User: The target is an acyl carrier protein from Streptomyces.

Target sequence: MTTDPTAMRILAEITAMLVQTVGDEFLLAEEVTFDTTFNEDLALESIEFVALAELLRQRYGAAADLISFLAEKDMEEILALTVGDLVAHISGTPVSAPAA

Starting antibody Fv, numbered sequentially along each chain: VH: QVQLLESGGKLVKPGGSLRLSCAASGFTDSPRAMIWIRQAPGKGLEWISYISKDGDVTIYADSLMGRFTISRDNAKNSLYLQMNSLRTEDTAVYYCARQEVYINDDFALVFRLEHWGQGTLVTVSS VL: DIVMTQSPLSLPVTPGEPASISCRSSQSLLFMGGNDLLEWYLQKPGQSPQLLIYLASNRFSGVPDRFSGSGSGTDFTLKISRVEAEDAGVYYCMQSVQIQNTFGGGTKVEIK

Modelled complex:
Amino acid sequence: MTTDPTAMRILAEITAMLVQTVGDEFLLAEEVTFDTTFNEDLALESIEFVALAELLRQRYGAAADLISFLAEKDMEEILALTVGDLVAHISGTPVSAPAA
Amino acid sequence: QVQLLESGGKLVKPGGSLRLSCAASGFTDSPRAMIWIRQAPGKGLEWISYISKDGDVTIYADSLMGRFTISRDNAKNSLYLQMNSLRTEDTAVYYCARQEVYINDDFALVFRLEHWGQGTLVTVSS
Amino acid sequence: DIVMTQSPLSLPVTPGEPASISCRSSQSLLFMGGNDLLEWYLQKPGQSPQLLIYLASNRFSGVPDRFSGSGSGTDFTLKISRVEAEDAGVYYCMQSVQIQNTFGGGTKVEIK
Repeated sequence: MTTDPTAMRILAEITAMLVQTVGDEFLLAEEVTFDTTFNEDLALESIEFVALAELLRQRYGAAADLISFLAEKDMEEILALTVGDLVAHISGTPVSAPAA
Repeated sequence: QVQLLESGGKLVKPGGSLRLSCAASGFTDSPRAMIWIRQAPGKGLEWISYISKDGDVTIYADSLMGRFTISRDNAKNSLYLQMNSLRTEDTAVYYCARQEVYINDDFALVFRLEHWGQGTLVTVSS
Repeated sequence: DIVMTQSPLSLPVTPGEPASISCRSSQSLLFMGGNDLLEWYLQKPGQSPQLLIYLASNRFSGVPDRFSGSGSGTDFTLKISRVEAEDAGVYYCMQSVQIQNTFGGGTKVEIK
């Protein structure tokens, strides 16, 4: 089993953002894995997506623009999209964090 | 101005094969997923196949029983449907359509068929 | 498969009168992000289908404002406030919540 320390850190950070956004009464951190799907498992509402997008922008900067990330994808990619796909996008993007 | 144009429809005997083409012109953006939809005479619309923008994902209606193959050549802006073991119930006008994907600031995801070709008629008859 | 059921199958309308078309899905069309992925298409005689409404209620570019869509979940309606001769054709609802789209059976609008 290959476990990338950077990917594991980013997963933990995104997991915390998701739990904050959805609420710990609806989502537990230990339920989120690289294989957790956005459509079927998380099924975020508009407000939750907006909140997640802001948290991602604050932590990772413009490289984590969730709208741009989703806009490039076909429907089959969006339906199958996992937290792991988002982690890979963030970890594969050079960090030029705008940091407030 | 954007256009999709199907071609290749003709009369074919049962058991025969036919290849349909769909030529895209006037699109200035990146390739998008494409869909074949057919309409039997006097009947409604039936989705039959989907291909991703890069061609690496293909999906078919179960009713086709593996007889059709969708493919694309992005260098030629062309979409194809290879139809084998044709049956009389495959008689239809075949449309290609381009699926647009949009997302706004409120995360409204939109998958819509903005562009359709004029259709090409396939007749399967003895 | 998501089954889409339209009514009526045929709708003769006097010019200038309103028209209303119902579409019902066998399961919810609500998608992540909170919108219903329901579209309306018009196929005029001898033409290919053309998009009228997306996200249940949004008019596509160039569609006259006499067309309006409403509904949520499994029950949707297309209304034409004042039918014109050019509105004749077959209207289809379609779900786009799954990759395999499914269409309603169609409603033929005839202008008397």

Reply: All structures and outcomes here are predicted by a model, and none is measured.

User: The first round is VH I103→Y/D106→Q/F107→Y with VL G33→S. On the target, VH I103 touches L70 and A71, VH D106 bonds to S46, VH F107 lies against F49, V50, A53, L66, I67 and L70, and VL G33 bonds backbone to backbone with L44. Help, hindrance or neither?

Reply: Neither, by prediction, so the starting design stays. VH Y107 keeps all six partners, probably because it retains the aromatic ring. VH Y103 trades target A71 for I78, and VH Q106, VH Y107 and VL S33 all make backbone hydrogen bonds to target S46.

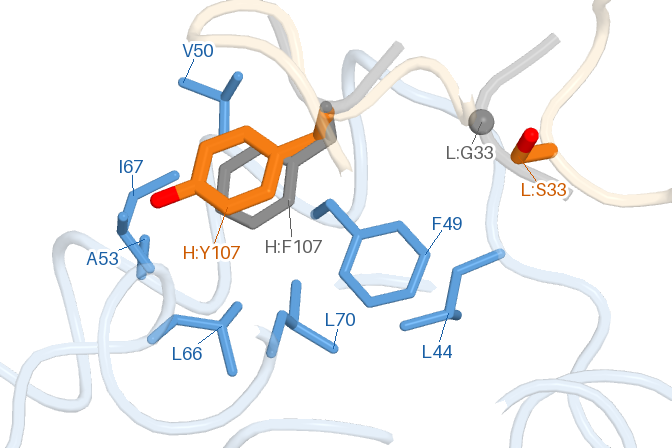
VH F107→Y and VL G33→S near target L44, F49 and L70, with old side chains gray, new ones orange and target residues blue. In every panel, a dashed line is a polar contact in that particular model; the text goes by what most predictions agree on, which may be fewer bonds.

User: Next is VH K53→Y with VL M32→E/G33→I. VH K53 forms salt bridges with target D74 and E77, VL M32 contacts target F38, N39, A43 and F49, and VL G33 bonds to target L44. Is affinity gained or lost?

Reply: Predicted affinity falls sharply, and no reliable pose emerges. Removing a positive charge beside acidic residues, putting a carboxylate against phenylalanines and replacing glycine with a branched residue could each contribute.

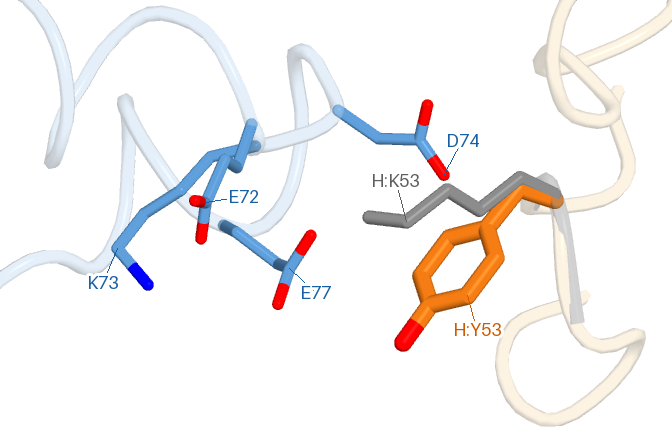
VH K53→Y laid onto the earlier pose, near target E72, D74 and E77.

User: Does VH I103→F/L109→K/F111→S tend to improve or spoil binding? These residues touch target L70 and A71, I78, and M75 and I78, respectively.

Reply: It spoils modelled binding badly. VH F103 reaches target L70 and I78, VH K109 sits against target M75 and I78, and VH S111 has no lasting contact. This greasy patch probably suffers from receiving a charge while losing a ring.

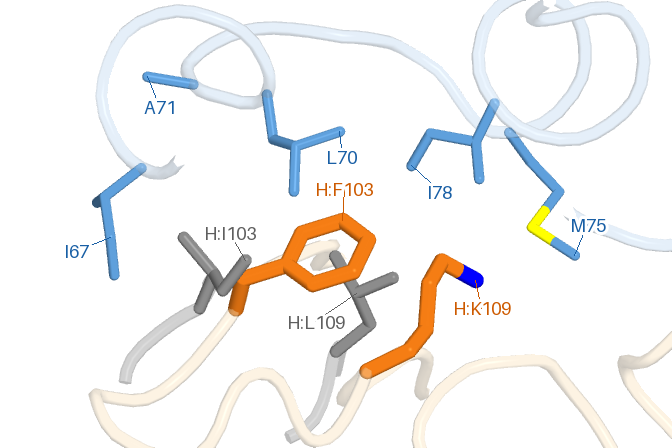
VH I103→F/L109→K near target L70, M75 and I78.

User: Assess what VH R32→H/S52→Y does to binding. VH R32 grazes target A71 through D74, and VH S52 grazes target D74 and E76.

Reply: Predicted binding suffers greatly, with no dependable pose. Tyrosine may be too large here, or the acidic surface may favor arginine, but such faint contacts settle neither idea.

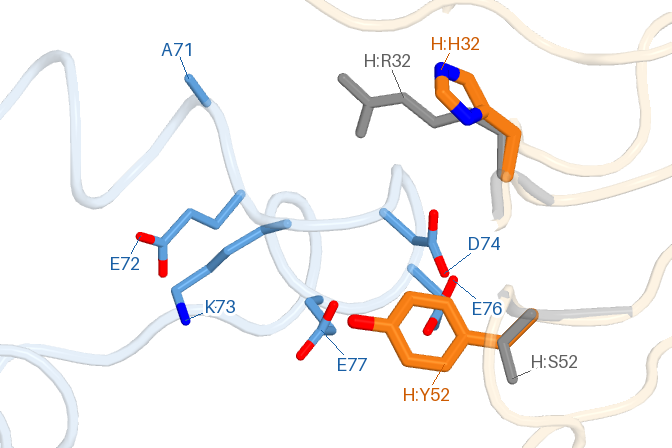
VH S52→Y/R32→H laid onto the earlier pose, near target E72, D74 and E76.

User: Would VH I103→V/D105→P with VL I99→V strengthen the grip? VH I103 touches target L70 and A71, VH D105 skims target V50 and I67, and VL I99 meets target M75, E76 and L79.

Reply: Yes, the predicted grip strengthens, making this the best design so far. VH V103 adds target I67, VH P105 stays peripheral, and VL V99 lets go of target L79. Proline may steady the loop, though no substitution is isolated.

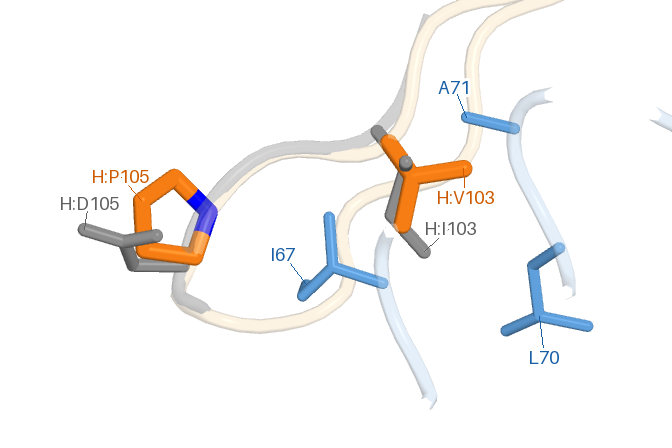
VH I103→V/D105→P near target I67, L70 and A71.

User: Is binding better or worse after VH P105→Y with VL N101→L? The proline only brushes target V50 and I67, and the asparagine has no stable contact.

Reply: Better, by prediction, and both substitutions carry forward. Neither new residue makes a firm contact, so the gain has no direct explanation. Elsewhere, VH Y50 adds a bond to the target E76 backbone and VH Q99 regains target M75.

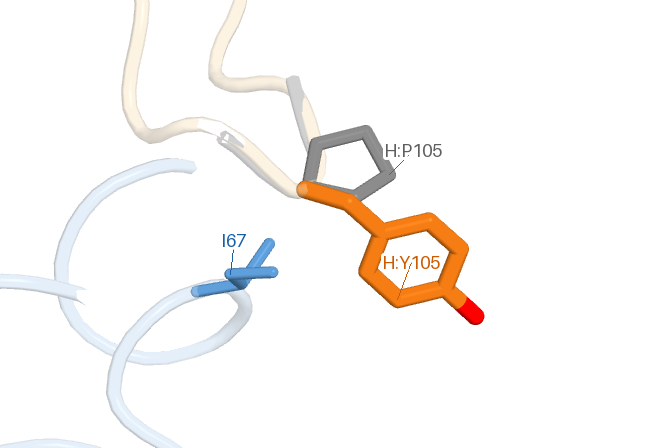
VH P105→Y near target I67.

User: What is your verdict on VH V57→T/N104→T/L109→F with VL F31→L? In order, the old residues touch target E76, I67 faintly, I78, and both N39 and L79.

Reply: A predicted help, and this becomes the best design so far. VH F109 spans target F49, L70 and I78, while the other three keep their partners. VH F111 gains target L79, and VL M32 gains target I78 and a bond to N39. Fuller coverage of the hydrophobic face may explain it, but the four substitutions share the credit.

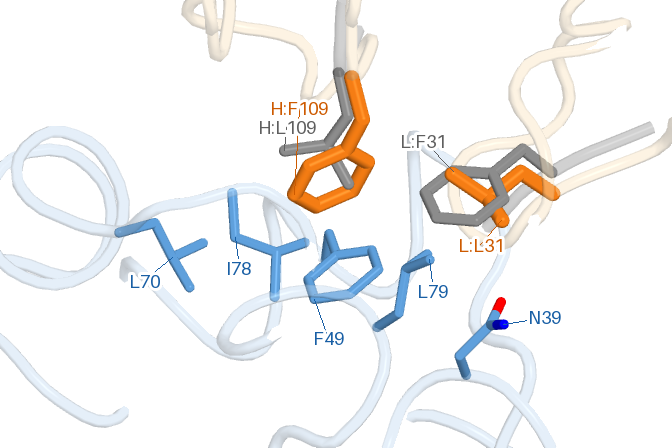
VH L109→F and VL F31→L near target N39, F49, L70, I78 and L79.

User: Does VH Y50→T/V103→W with VL Q98→N/L101→H gain or lose affinity? VH Y50 hydrogen-bonds to target E76, VH V103 touches target L70, and both VL residues graze target M75.

Reply: It loses a great deal of predicted affinity and has no trustworthy pose. Threonine is probably too short to reach target E76, and tryptophan may crowd the helix carrying target L70.

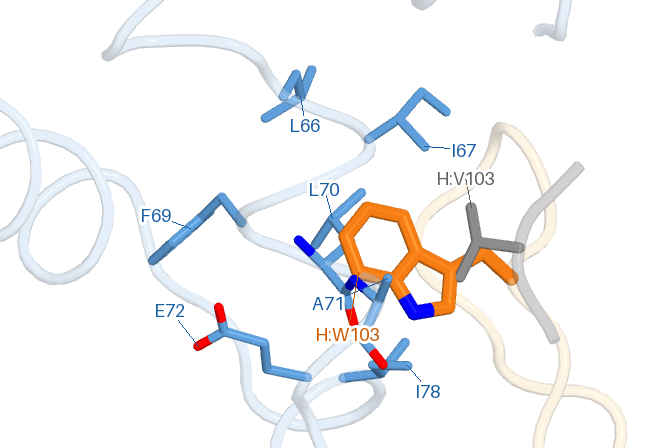
VH V103→W laid onto the earlier pose, near target I67, L70 and I78.

User: Does VH V101→A with VL L31→D/G33→S improve or spoil binding? VH V101 skims target K73, M75 and I78, VL L31 touches target N39 and L79, and VL G33 bonds to target L44.

Reply: It spoils computed binding severely. VH A101 meets target D74, VL S33 shifts to target S46, and VL D31 loses its contacts. Since that serine appeared in the neutral first round, a likelier cause is the aspartate, which is poorly suited to target L79, or the alanine.

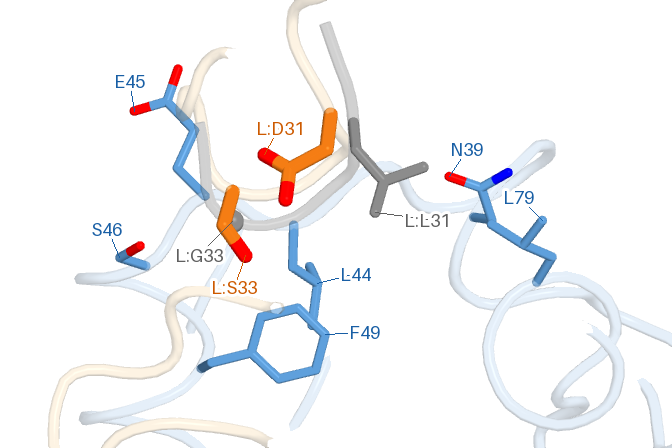
VL G33→S/L31→D near target N39, L44, S46 and L79.

User: Assess the effect of VH Y50→A/D106→F with VL L31→F. The old residues engage target E76, S46, and both N39 and L79, respectively.

Reply: Modelled binding suffers heavily, and the pose is uncertain. VL F31 was present in earlier best designs, so suspicion falls on the VH changes: alanine cannot replace tyrosine's hydrogen bond, and phenylalanine may fit poorly beside target S46.

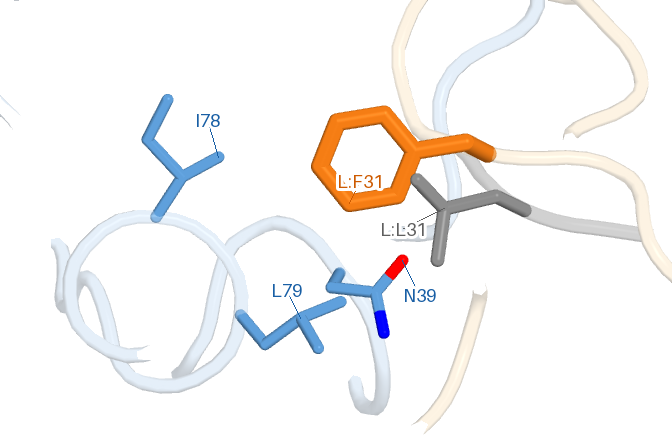
VL L31→F near target N39, I78 and L79.

User: Would VH V101→I/T104→I/F111→L strengthen the grip? The first two graze the target, around M75 and I67 respectively, while VH F111 covers target M75, I78 and L79.

Reply: No, the predicted grip is far weaker. VH I101 presses on target D74 and M75, VH I104 stays marginal, and VH L111 keeps only target M75. VH Y50 also loses its bond to target E76. The missing ring or extra bulk at VH 101 could be responsible.

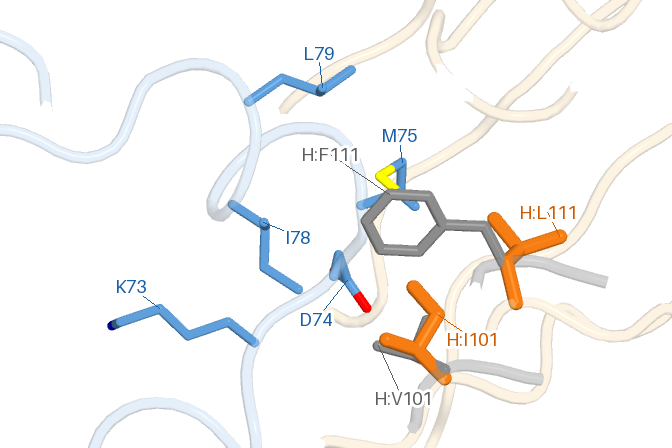
VH V101→I/F111→L near target D74, M75, I78 and L79.

User: Better or worse after VH A33→S/Q99→L/D106→N/F109→I? In order, these graze target D74, touch M75, bond to S46, and cover F49, L70 and I78.

Reply: Worse, the prediction says. VH I109 holds only target I78, while the other three keep their contacts. Reduced hydrophobic coverage is one possibility, but this round cannot separate the substitutions.

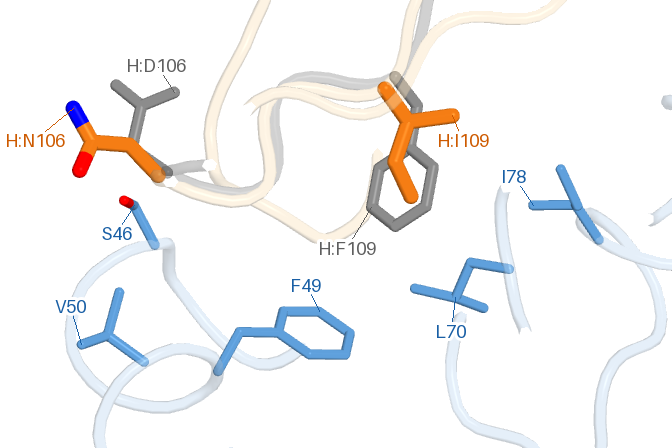
VH F109→I/D106→N near target S46, F49, L70 and I78.

User: What about VH D106→N/F109→I with VL L37→Q, where the leucine has no consistent target contact? Help, hindrance or neither?

Reply: Neither, really, in the model, so the best design so far stands. VH N106 keeps the backbone bond to target S46, and VH I109 again holds only target I78. The pair seems tolerable, which points to VH A33→S or Q99→L for the previous loss, unless VL Q37 compensates here.

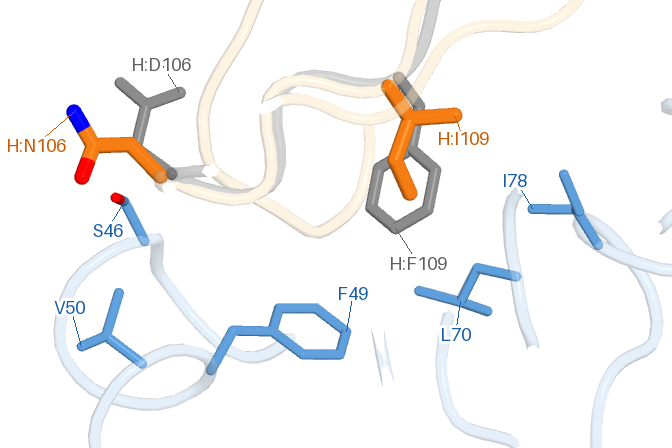
VH F109→I/D106→N near target S46, F49, V50, L70 and I78.

User: Does VH T104→D/Y105→E with VL V99→I gain or lose affinity? Both VH residues skim target I67, and VL V99 touches target M75 and E76.

Reply: Neither; predicted affinity is conserved, and nothing carries forward. VL I99 recovers target L79. The two acidic residues hardly meet the target, which probably explains why their charges are tolerated.

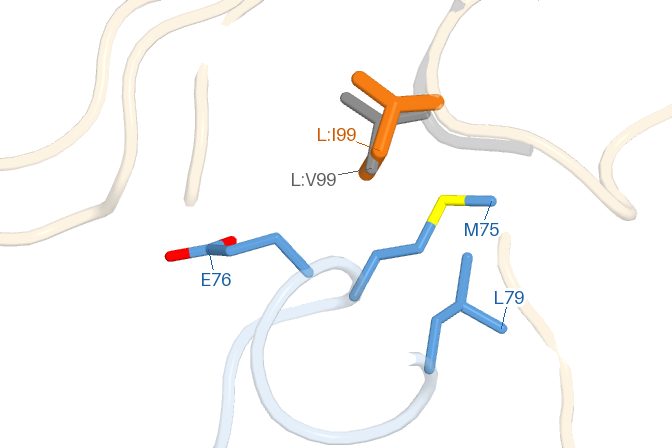
VL V99→I near target M75, E76 and L79.

User: Does VH V101→L/V103→L with VL G34→I improve or spoil binding? VH V101 grazes target K73, M75 and I78, VH V103 touches target L70, and VL G34 brushes target E45.

Reply: It greatly spoils predicted binding. All three add contacts: VH L101 with target D74, M75 and I78, VH L103 with target I67, and VL I34 with target E45, S46 and F49. Yet VH Q99 and F111 lose target M75, and VH F109 loses target F49, so the added bulk may displace existing packing.

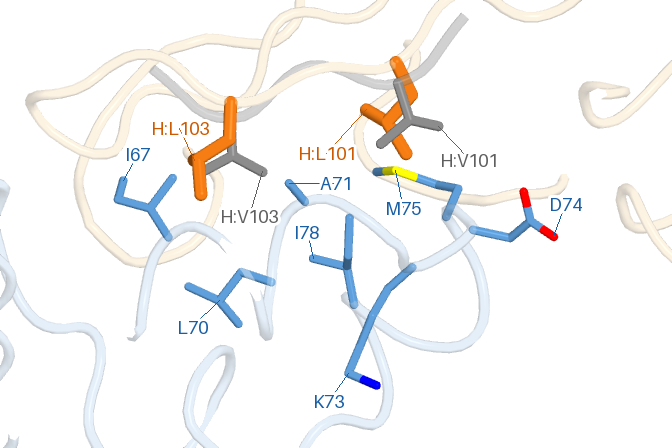
VH V101→L/V103→L near target I67, L70, D74, M75 and I78.

User: Assess how VH D29→F/Y105→D/F107→L affects binding. VH D29 makes no regular contact, VH Y105 skims target V50 and I67, and VH F107 lies against target F49, V50, A53, L66, I67 and L70.

Reply: Predicted binding suffers badly, without a credible pose. VH 105 has accepted acidic residues before, so losing the ring at VH 107 is the leading suspect, although VH F29 could disturb its own loop.

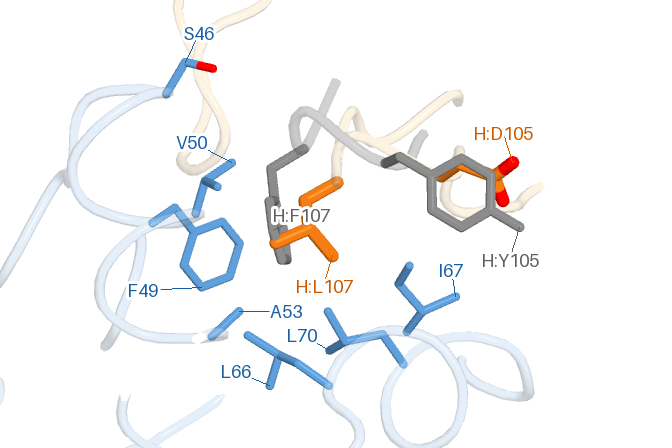
VH F107→L/Y105→D laid onto the earlier pose, near target F49, V50, I67 and L70.

User: Which design is best overall?

Reply: The one from round seven, predicted to bind far better than the start, with a confidently modelled interface. It carries VH V57→T/I103→V/N104→T/D105→Y/L109→F and VL F31→L/I99→V/N101→L.

Final sequence: VH: QVQLLESGGKLVKPGGSLRLSCAASGFTDSPRAMIWIRQAPGKGLEWISYISKDGDTTIYADSLMGRFTISRDNAKNSLYLQMNSLRTEDTAVYYCARQEVYVTYDFAFVFRLEHWGQGTLVTVSS VL: DIVMTQSPLSLPVTPGEPASISCRSSQSLLLMGGNDLLEWYLQKPGQSPQLLIYLASNRFSGVPDRFSGSGSGTDFTLKISRVEAEDAGVYYCMQSVQVQLTFGGGTKVEIK

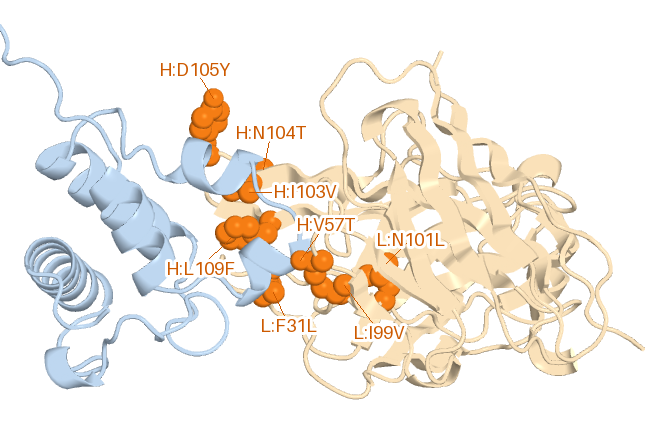
The whole final complex, with the target pale blue, the binder pale orange and side chains that differ from the start as orange spheres.

User: What does this target want from a binder?

Reply: The predictions favor hydrophobic coverage of its helices, edged by hydrogen bonds, though every round combines substitutions and single positions remain inferences. They favor an aromatic ring at VH 107 against target F49, V50, A53, L66, I67 and L70, and phenylalanine at VH 111 over target M75, I78 and L79. VH 103 and 109 suit hydrophobic residues, valine and phenylalanine in the best design. On the light chain, VL L31 covers target L79, VL M32 reaches target F38 and F49, and VL V99 meets target M75.

At the edge, they favor VH Y50 for target E76, VH K53 beside the acidic loop around target D74, and backbone bonds from VH 106 and a small residue at VL 33. VH 104 and 105 tolerate variety.

They disfavor charges at VH 109, VL 31 or VL 32, and replacing the rings at VH 50, 107 or 111 with smaller side chains. Every variant that changes VH V101 also fares much worse, even when it makes more contacts.